# Substitutions in a minibinder against a Brassicaceae cystatin domain-containing protein

The target is a cystatin domain-containing protein from Brassicaceae.

Target sequence: MDFSKLTYCSSWKQLDLDDSTMVKEPETNREFIATLANLALTKHNAEYQTSLELGKILRANFYLAAGPVFHISFEVNDPSDDNQTIPYRAVVRYLPGDIEVASCFPRPTS

Starting binder sequence: NNKSLKKRLKKIVKKAKYIAYIFKFKLIFEYESAKNAGKEGSEKEIKELKIMIRFINEFMDFLSELEKLVDELN

Backbone model:
């Protein structure tokens, strides 16, 4: 069956950040997702010569291709701009040993 | 050829971890789907999926320990 043809929009699932399906208790999926967001943010900082710091993880959705593709909504803090909180989104393709940051950008506020 | 055997064992363990990881994500996807559906009959499916995810997580821990032992070979 071709799931992308029939149910593409419904093939996304929200990862329960307070569950521990990705990690061993007492850690939560929030810590796992934070690792991915930090990787994306580090790459973003290097590419754009910024010093953004990871803040709160808000939400993570994923779909399955060869492995999960995570869409992560999070906040960053900008020490160079009065430590302002900025909403960000990253797309991370995750396989063990093959993590690819597809994008990492601020989310539009308007 | 201890070095060659060690390298082959590391490669085998890494491949096993990769395969297990793919199965893990498929189970997690089905688990989140069952939770979000909220159907009356899905409680058993949710419980079974969570047990399978716990099992695959334990298996991945086993593979990680095996990889560590292989790294300690001379």
């Amino acid at each position: 069956m071709d799931f992308s043809k029939l149910t593409y929009c419904s093939s996304w699932k929200q990862l329960d950040l307070d569950d521990s399906t990705m990690v061993k208790e007492p850690e939560t999926n929030r810590e796992f997702i934070a690792t991915l967001a930090n990787l994306a943010l580090t790459k973003h900082n290097a590419e754009y010569q910024t010093s953004l710091e990871l803040g709160k993880i808000l939400r993570a959705n994923f779909y399955l291709a060869a492995g999960p593709v995570f869409h992560i909504s999070f906040e960053v803090n900008d020490p160079s701009d009065d430590n302002q909180t900025i909403p960000y989104r990253a797309v991370v393709r995750y396989l063990p040993g093959d993590i690819e940051v597809a994008s990492c950008f601020p989310r539009p506020t308007s | 050829n201890n070095k060659s055997l060690k390298k082959r064992l590391k490669k085998i363990v890494k491949k096993a971890k990769y395969i297990a990881y793919i199965f893990k994500f498929k189970l997690i996807f089905e688990y989140e789907s069952a939770k979000n559906a909220g159907k009356e009959g899905s409680e058993k499916e949710i419980k079974e999926l969570k047990i399978m995810i716990r099992f695959i997580n334990e298996f991945m821990d086993f593979l990680s320990e095996l990889e560590k032992l292989v790294d300690e070979l001379n």

Every structure and effect described here is a computed prediction, with no laboratory measurement behind it.

## Step 1: F25V + I53F

Binder F25, in helix 1, rests against target M22, P68 and Y94, while I53, in helix 2, touches target T21. F25V + I53F appears detrimental to predicted binding, and the starting design stays. The variant cannot be placed reliably on the target. Valine may underfill the hydrophobic patch, or phenylalanine may crowd T21.

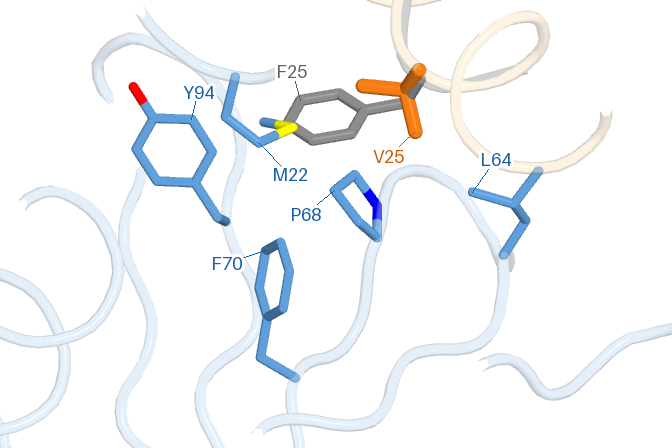
F25V with target M22, L64, P68, F70 and Y94, showing the old side chain in gray, the new one in orange and target residues in blue. Each close-up shows one of several predicted models, with close polar atoms joined by dashes; the text counts only contacts that most of the models share.

## Step 2: I28T + S33A

Binder I28 lies against target T21 and M22, and S33 touches target K13. When I28T + S33A is introduced into the starting design, predicted binding is weakened, and the pair is dropped. No dependable complex emerges. Threonine puts a hydroxyl into a largely nonpolar contact and alanine removes one beside a lysine, so either could be responsible.

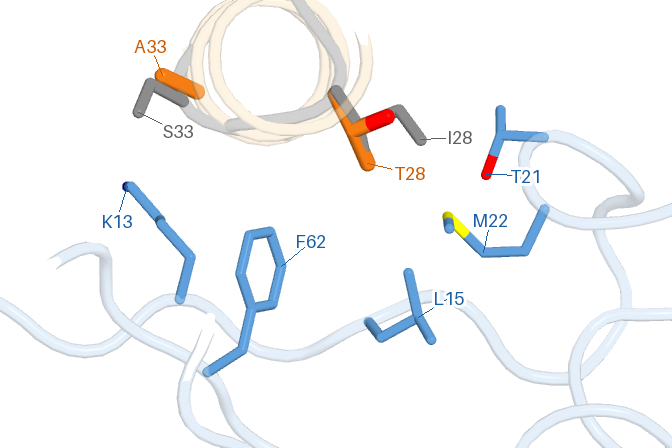
I28T + S33A with target K13, L15, T21, M22 and F62.

## Step 3: I28Y + K35R

Binder I28 contacts target T21 and M22, and K35 forms salt bridges with target D16 and D19. The predicted outcome of I28Y + K35R for engagement of the target is a loss, so neither is kept. The binder's position is again uncertain. Since arginine preserves the charge, the bulky tyrosine is the likelier cause, though it is not tested alone.

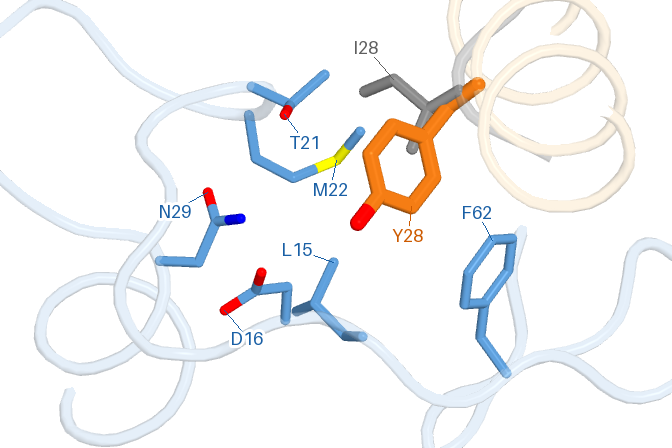
I28Y with target L15, D16, T21, M22, N29 and F62.

## Step 4: F25Y + I28L

Binder F25 and I28 share target M22, with F25 also reaching P68 and Y94, and I28 reaching T21. F25Y + I28L appears inconsequential for predicted binding, and the starting design remains. Y25 retains the phenylalanine's partners, while L28 keeps target T21 and trades M22 for L15 and F62. Both substitutions roughly conserve size and nonpolar surface, which probably explains the tolerance.

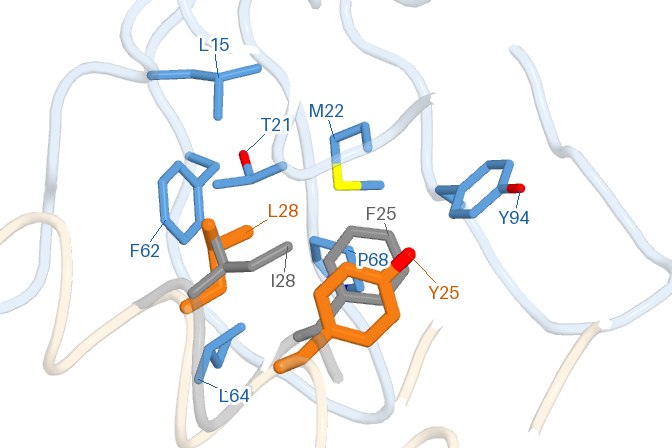
F25Y + I28L with target L15, T21, M22, F62, L64, P68 and Y94.

## Step 5: F25M + R54Q

Binder F25 sits on target M22, P68 and Y94, whereas R54, in helix 2, has no lasting partner on the target. With F25M + R54Q, predicted binding is greatly improved, and this becomes the best design so far.

M25 keeps target M22 and P68 and exchanges Y94 for F62, while Q54 makes no stable contact. Binder Y21 gains target L95, I28 gains F62 and K50 gains T21, although E32 leaves F62. Flexible methionine may fit the hydrophobic strand surface better than a rigid ring, but a contribution from R54Q cannot be excluded.

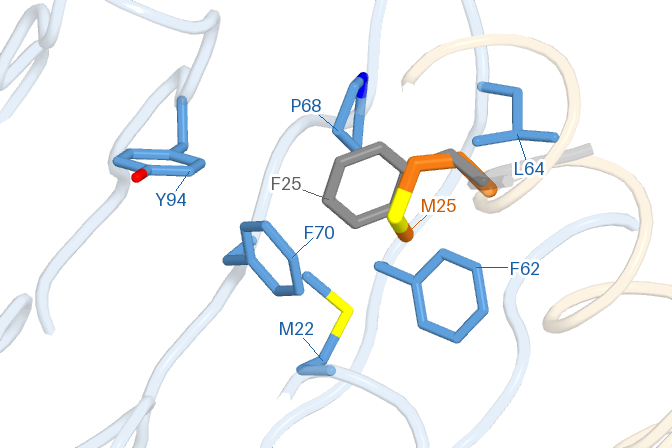
F25M with target M22, F62, L64, P68, F70 and Y94.

## Step 6: A37E + N57Q

Binder A37 has no persistent target contact, while N57 hydrogen-bonds to the backbone of target T21 and leans on target K24. The modelled outcome of A37E + N57Q is a large loss, and both are discarded. E37 finds no partner, and Q57 only grazes target K24. The backbone bond disappears, as does one from binder K24 to target M22. Glutamine's extra methylene may carry the amide out of position.

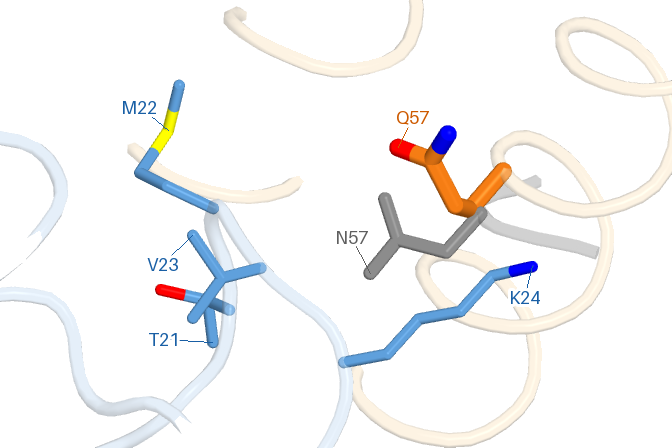
N57Q with target T21, M22, V23 and K24.

## Step 7: N57Q + E58S

Binder N57 bonds to the target T21 backbone, and its neighbour E58 forms a salt bridge with target K24. N57Q + E58S appears detrimental to predicted binding and is not carried forward. Neither new residue holds a contact, and binder K24 again loses its bond to target M22. The repeated loss with Q57 suggests that asparagine's length matters, although the missing salt bridge may also count.

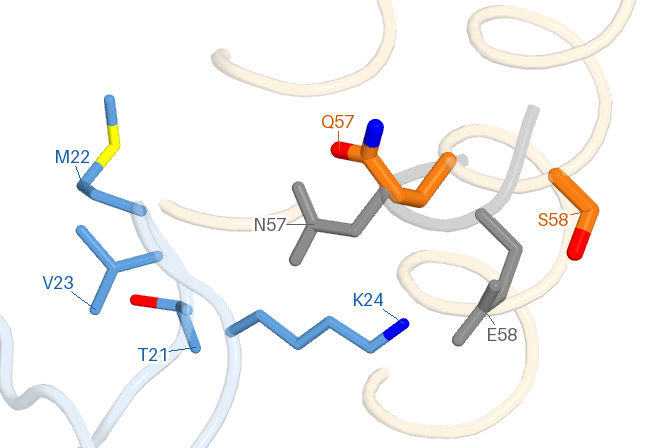
N57Q + E58S with target T21, M22, V23 and K24.

## Step 8: S33P + K35Y

Binder S33 hydrogen-bonds to target K13, and K35 pairs with target D16 and D19. When S33P + K35Y enters the best design so far, predicted binding is severely weakened, and the pair is rejected. No reliable binding mode is found. Proline may distort helix 1, and tyrosine cannot supply the positive charge that suits the acidic loop.

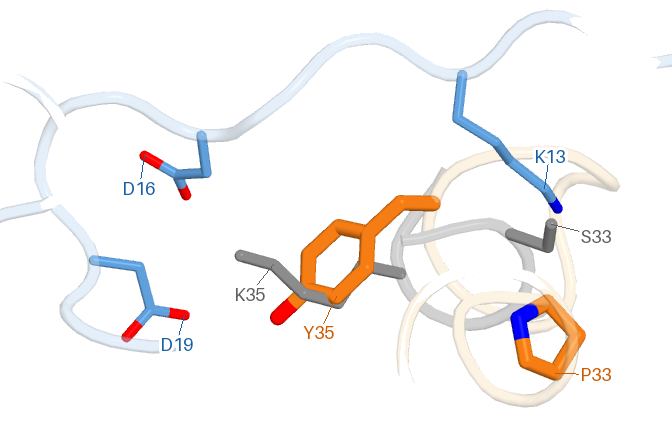
S33P + K35Y with target K13, D16 and D19.

## Step 9: Y21L + I28L

Binder Y21 touches target P68, Y94, L95 and P96 and hydrogen-bonds to the Y94 backbone, while I28 contacts target T21, M22 and F62. The predicted outcome of Y21L + I28L is an improvement, giving a new best design so far.

L21 keeps target P68, Y94 and P96 without the hydrogen bond, and L28 swaps M22 for L15. Target L64 gains binder M25 and K26 as partners and loses F29. A smaller hydrophobic residue at 21 may let the helix settle against the strands, though the substitutions are not separated.

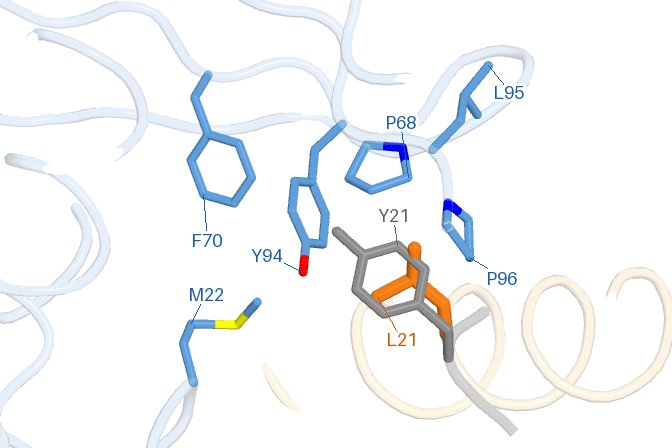
Y21L with target M22, P68, F70, Y94, L95 and P96.

## Step 10: L28H + E32R

Binder L28 nestles among target L15, T21 and F62. Binder E32 hydrogen-bonds to the target D16 backbone and touches F62, but lies near the like-charged D19. L28H + E32R appears strongly detrimental to predicted binding and is set aside. The complex is too uncertain to assign contacts. Polar histidine probably suits the hydrophobic site poorly, and arginine, though complementary to D19, cannot accept a backbone hydrogen bond as glutamate can.

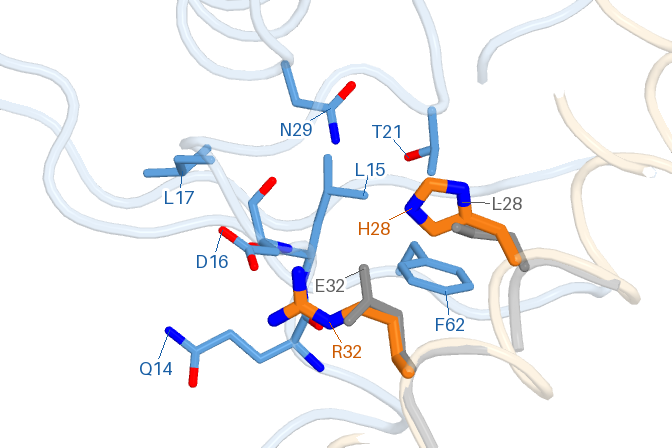
L28H + E32R laid onto the earlier design's pose, with target Q14, L15, D16, L17, T21, N29 and F62.

## Step 11: M25V + K50N

Binder M25 spans target M22, F62, L64, P68 and F70, and K50 forms a salt bridge with target D19. On introducing M25V + K50N, predicted binding is sharply weakened, so the design from step 9 stands. V25 no longer reaches target M22 or F70, and N50 gives up the salt bridge and merely brushes T21. Binder E32 also loses its backbone bond to target D16. As in step 1, valine may be too short, but the lost charge could matter too.

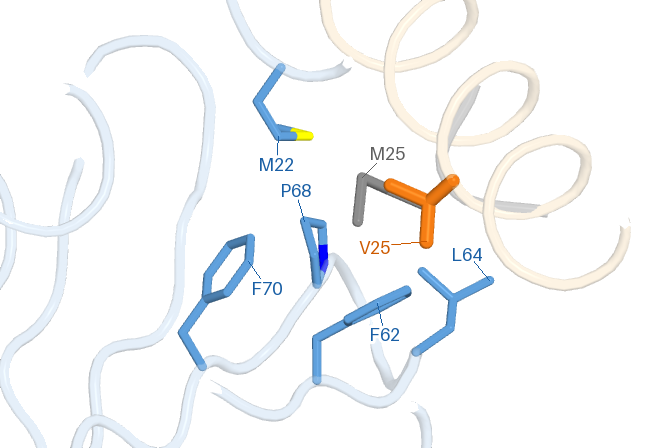
M25V with target M22, F62, L64, P68 and F70.

## Step 12: L28I + F29M

Binder L28 contacts target L15, T21 and F62, and F29 lies against target K13 and F62. The computed outcome of L28I + F29M is an improvement, and both are carried forward.

The restored I28 keeps target T21 and F62, while M29 holds K13 and F62 and adds S11. Binder K24 and Q54 now hydrogen-bond to the backbones of target M22 and S20, respectively, and K50 touches T21. Methionine may adapt better to this partly polar site, although its effect is not isolated.

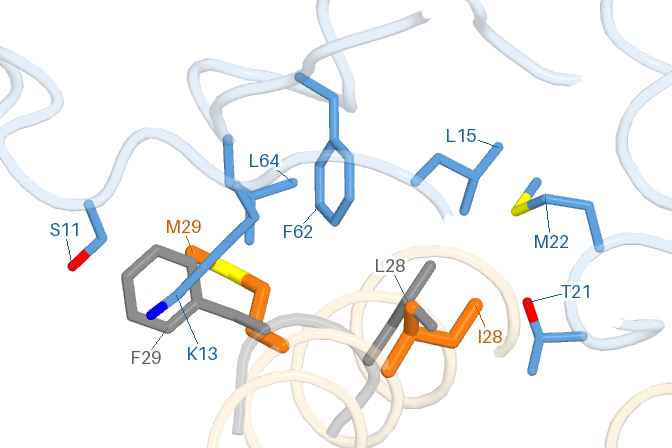
L28I + F29M with target S11, K13, L15, T21, M22, F62 and L64.

## Step 13: K14F + A37E

Binder K14 only skims target P96, and A37 has no regular contact. K14F + A37E appears inconsequential for predicted binding and is not retained. F14 lies against target P96, perhaps too peripherally to help, and E37 remains unpartnered. Tolerance of A37E here points toward N57Q as the main cause of the loss in step 6.

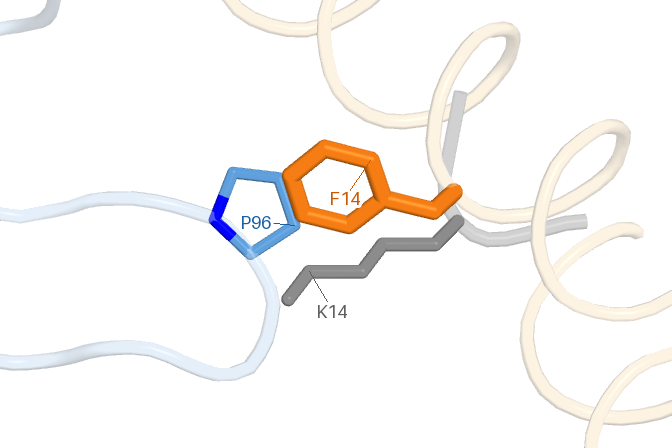
K14F with target P96.

## Step 14: E32F + K35Q

Target D16 and D19 lie close to the like-charged binder E32 and form salt bridges with binder K35. With E32F + K35Q, predicted binding is greatly weakened, leaving the design from step 12 in place. F32 rests on target K13, Q35 holds no contact, and binder I28 parts from target F62. Losing the salt bridges may outweigh any relief of repulsion, or the ring may disturb nearby packing.

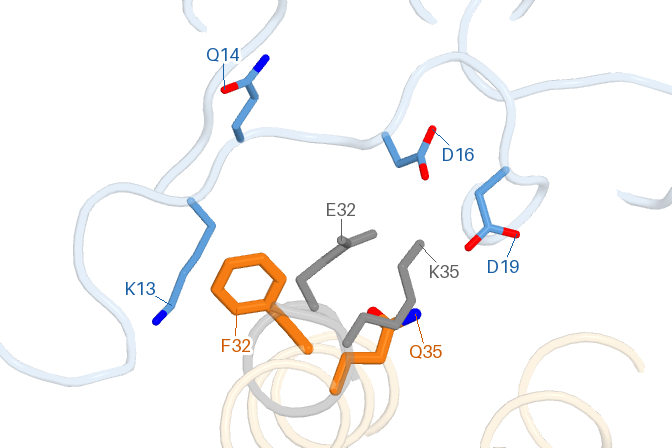
E32F + K35Q with target K13, Q14, D16 and D19.

## Step 15: Y31R + S33D

Binder Y31 hydrogen-bonds to target D19 and touches T21, while S33 hydrogen-bonds to target K13. The predicted outcome of Y31R + S33D is essentially no change, and the pair is not adopted. R31 forms a salt bridge with target D19, as D33 does with K13, but binder K24 loses its bond to target M22. The new ion pairs probably just replace polar contacts that were already adequate.

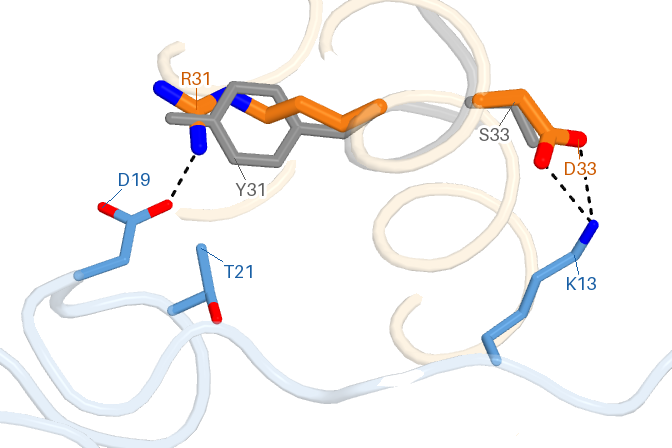
Y31R + S33D with target K13, D19 and T21.

## Step 16: L21V + E32N

Binder L21 contacts target P68, Y94 and P96, and E32 sits near the acidic target D16 and D19. L21V + E32N appears detrimental to predicted binding and is dropped. V21 keeps the same partners, and N32 scarcely reaches target Q14. Binder I28 loses target F62, and M29 loses S11. The new side chains' contacts do not clearly explain the decline, though valine's lower helix propensity may contribute.

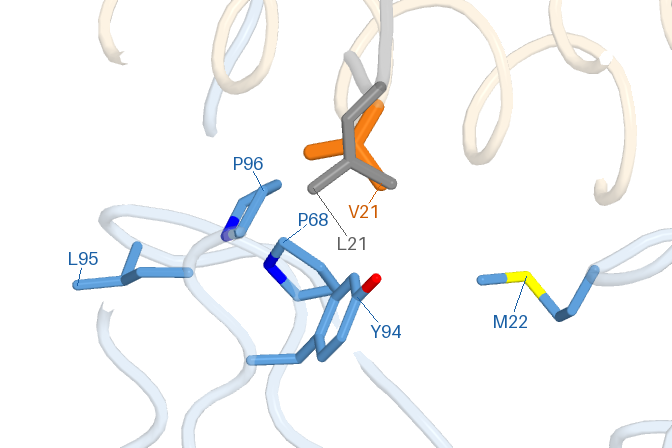
L21V with target M22, P68, Y94, L95 and P96.

## The final design and what the predictions favor

The best design overall comes from step 12 and differs from the start by Y21L + F25M + F29M + R54Q. Its interface is modelled with confidence, and its predicted binding is far better than that of the starting design.

Final binder sequence: NNKSLKKRLKKIVKKAKYIALIFKMKLIMEYESAKNAGKEGSEKEIKELKIMIQFINEFMDFLSELEKLVDELN

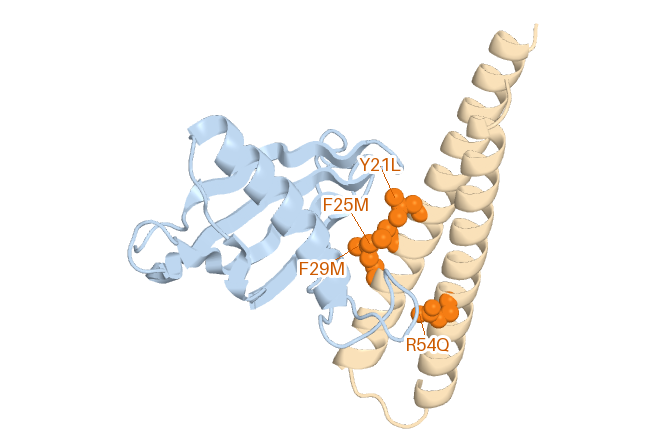
The whole final complex, with the target in pale blue, the binder in pale orange and side chains that differ from the start as orange spheres.

The predictions favor a row of medium-sized, nonaromatic hydrophobic residues along binder helix 1. Leucine at 21 covers target P68, Y94 and P96, and methionine at 25 meets M22, F62, L64 and P68. Isoleucine or leucine at 28 sits on target T21 and F62, and methionine at 29 reaches S11, K13 and F62.

Around this core, the favored designs match the target's polar loop. Binder K35 and K50 face the acidic patch at target D16 and D19, E58 and D61 face target K24, and K24, Q54 and N57 of the binder bond to the loop's backbone. Binder positions 31 and 33 accept either hydrogen-bonding or oppositely charged partners for target D19 and K13.

The predictions disfavor valine at binder position 21 or 25, polar or aromatic residues at 28, proline at 33, glutamine at 57 and replacement of K35 or K50. Every variant replacing binder E32 also fares worse, despite that residue's apparent charge clash. Because all substitutions come in pairs, these preferences for individual positions remain inferences.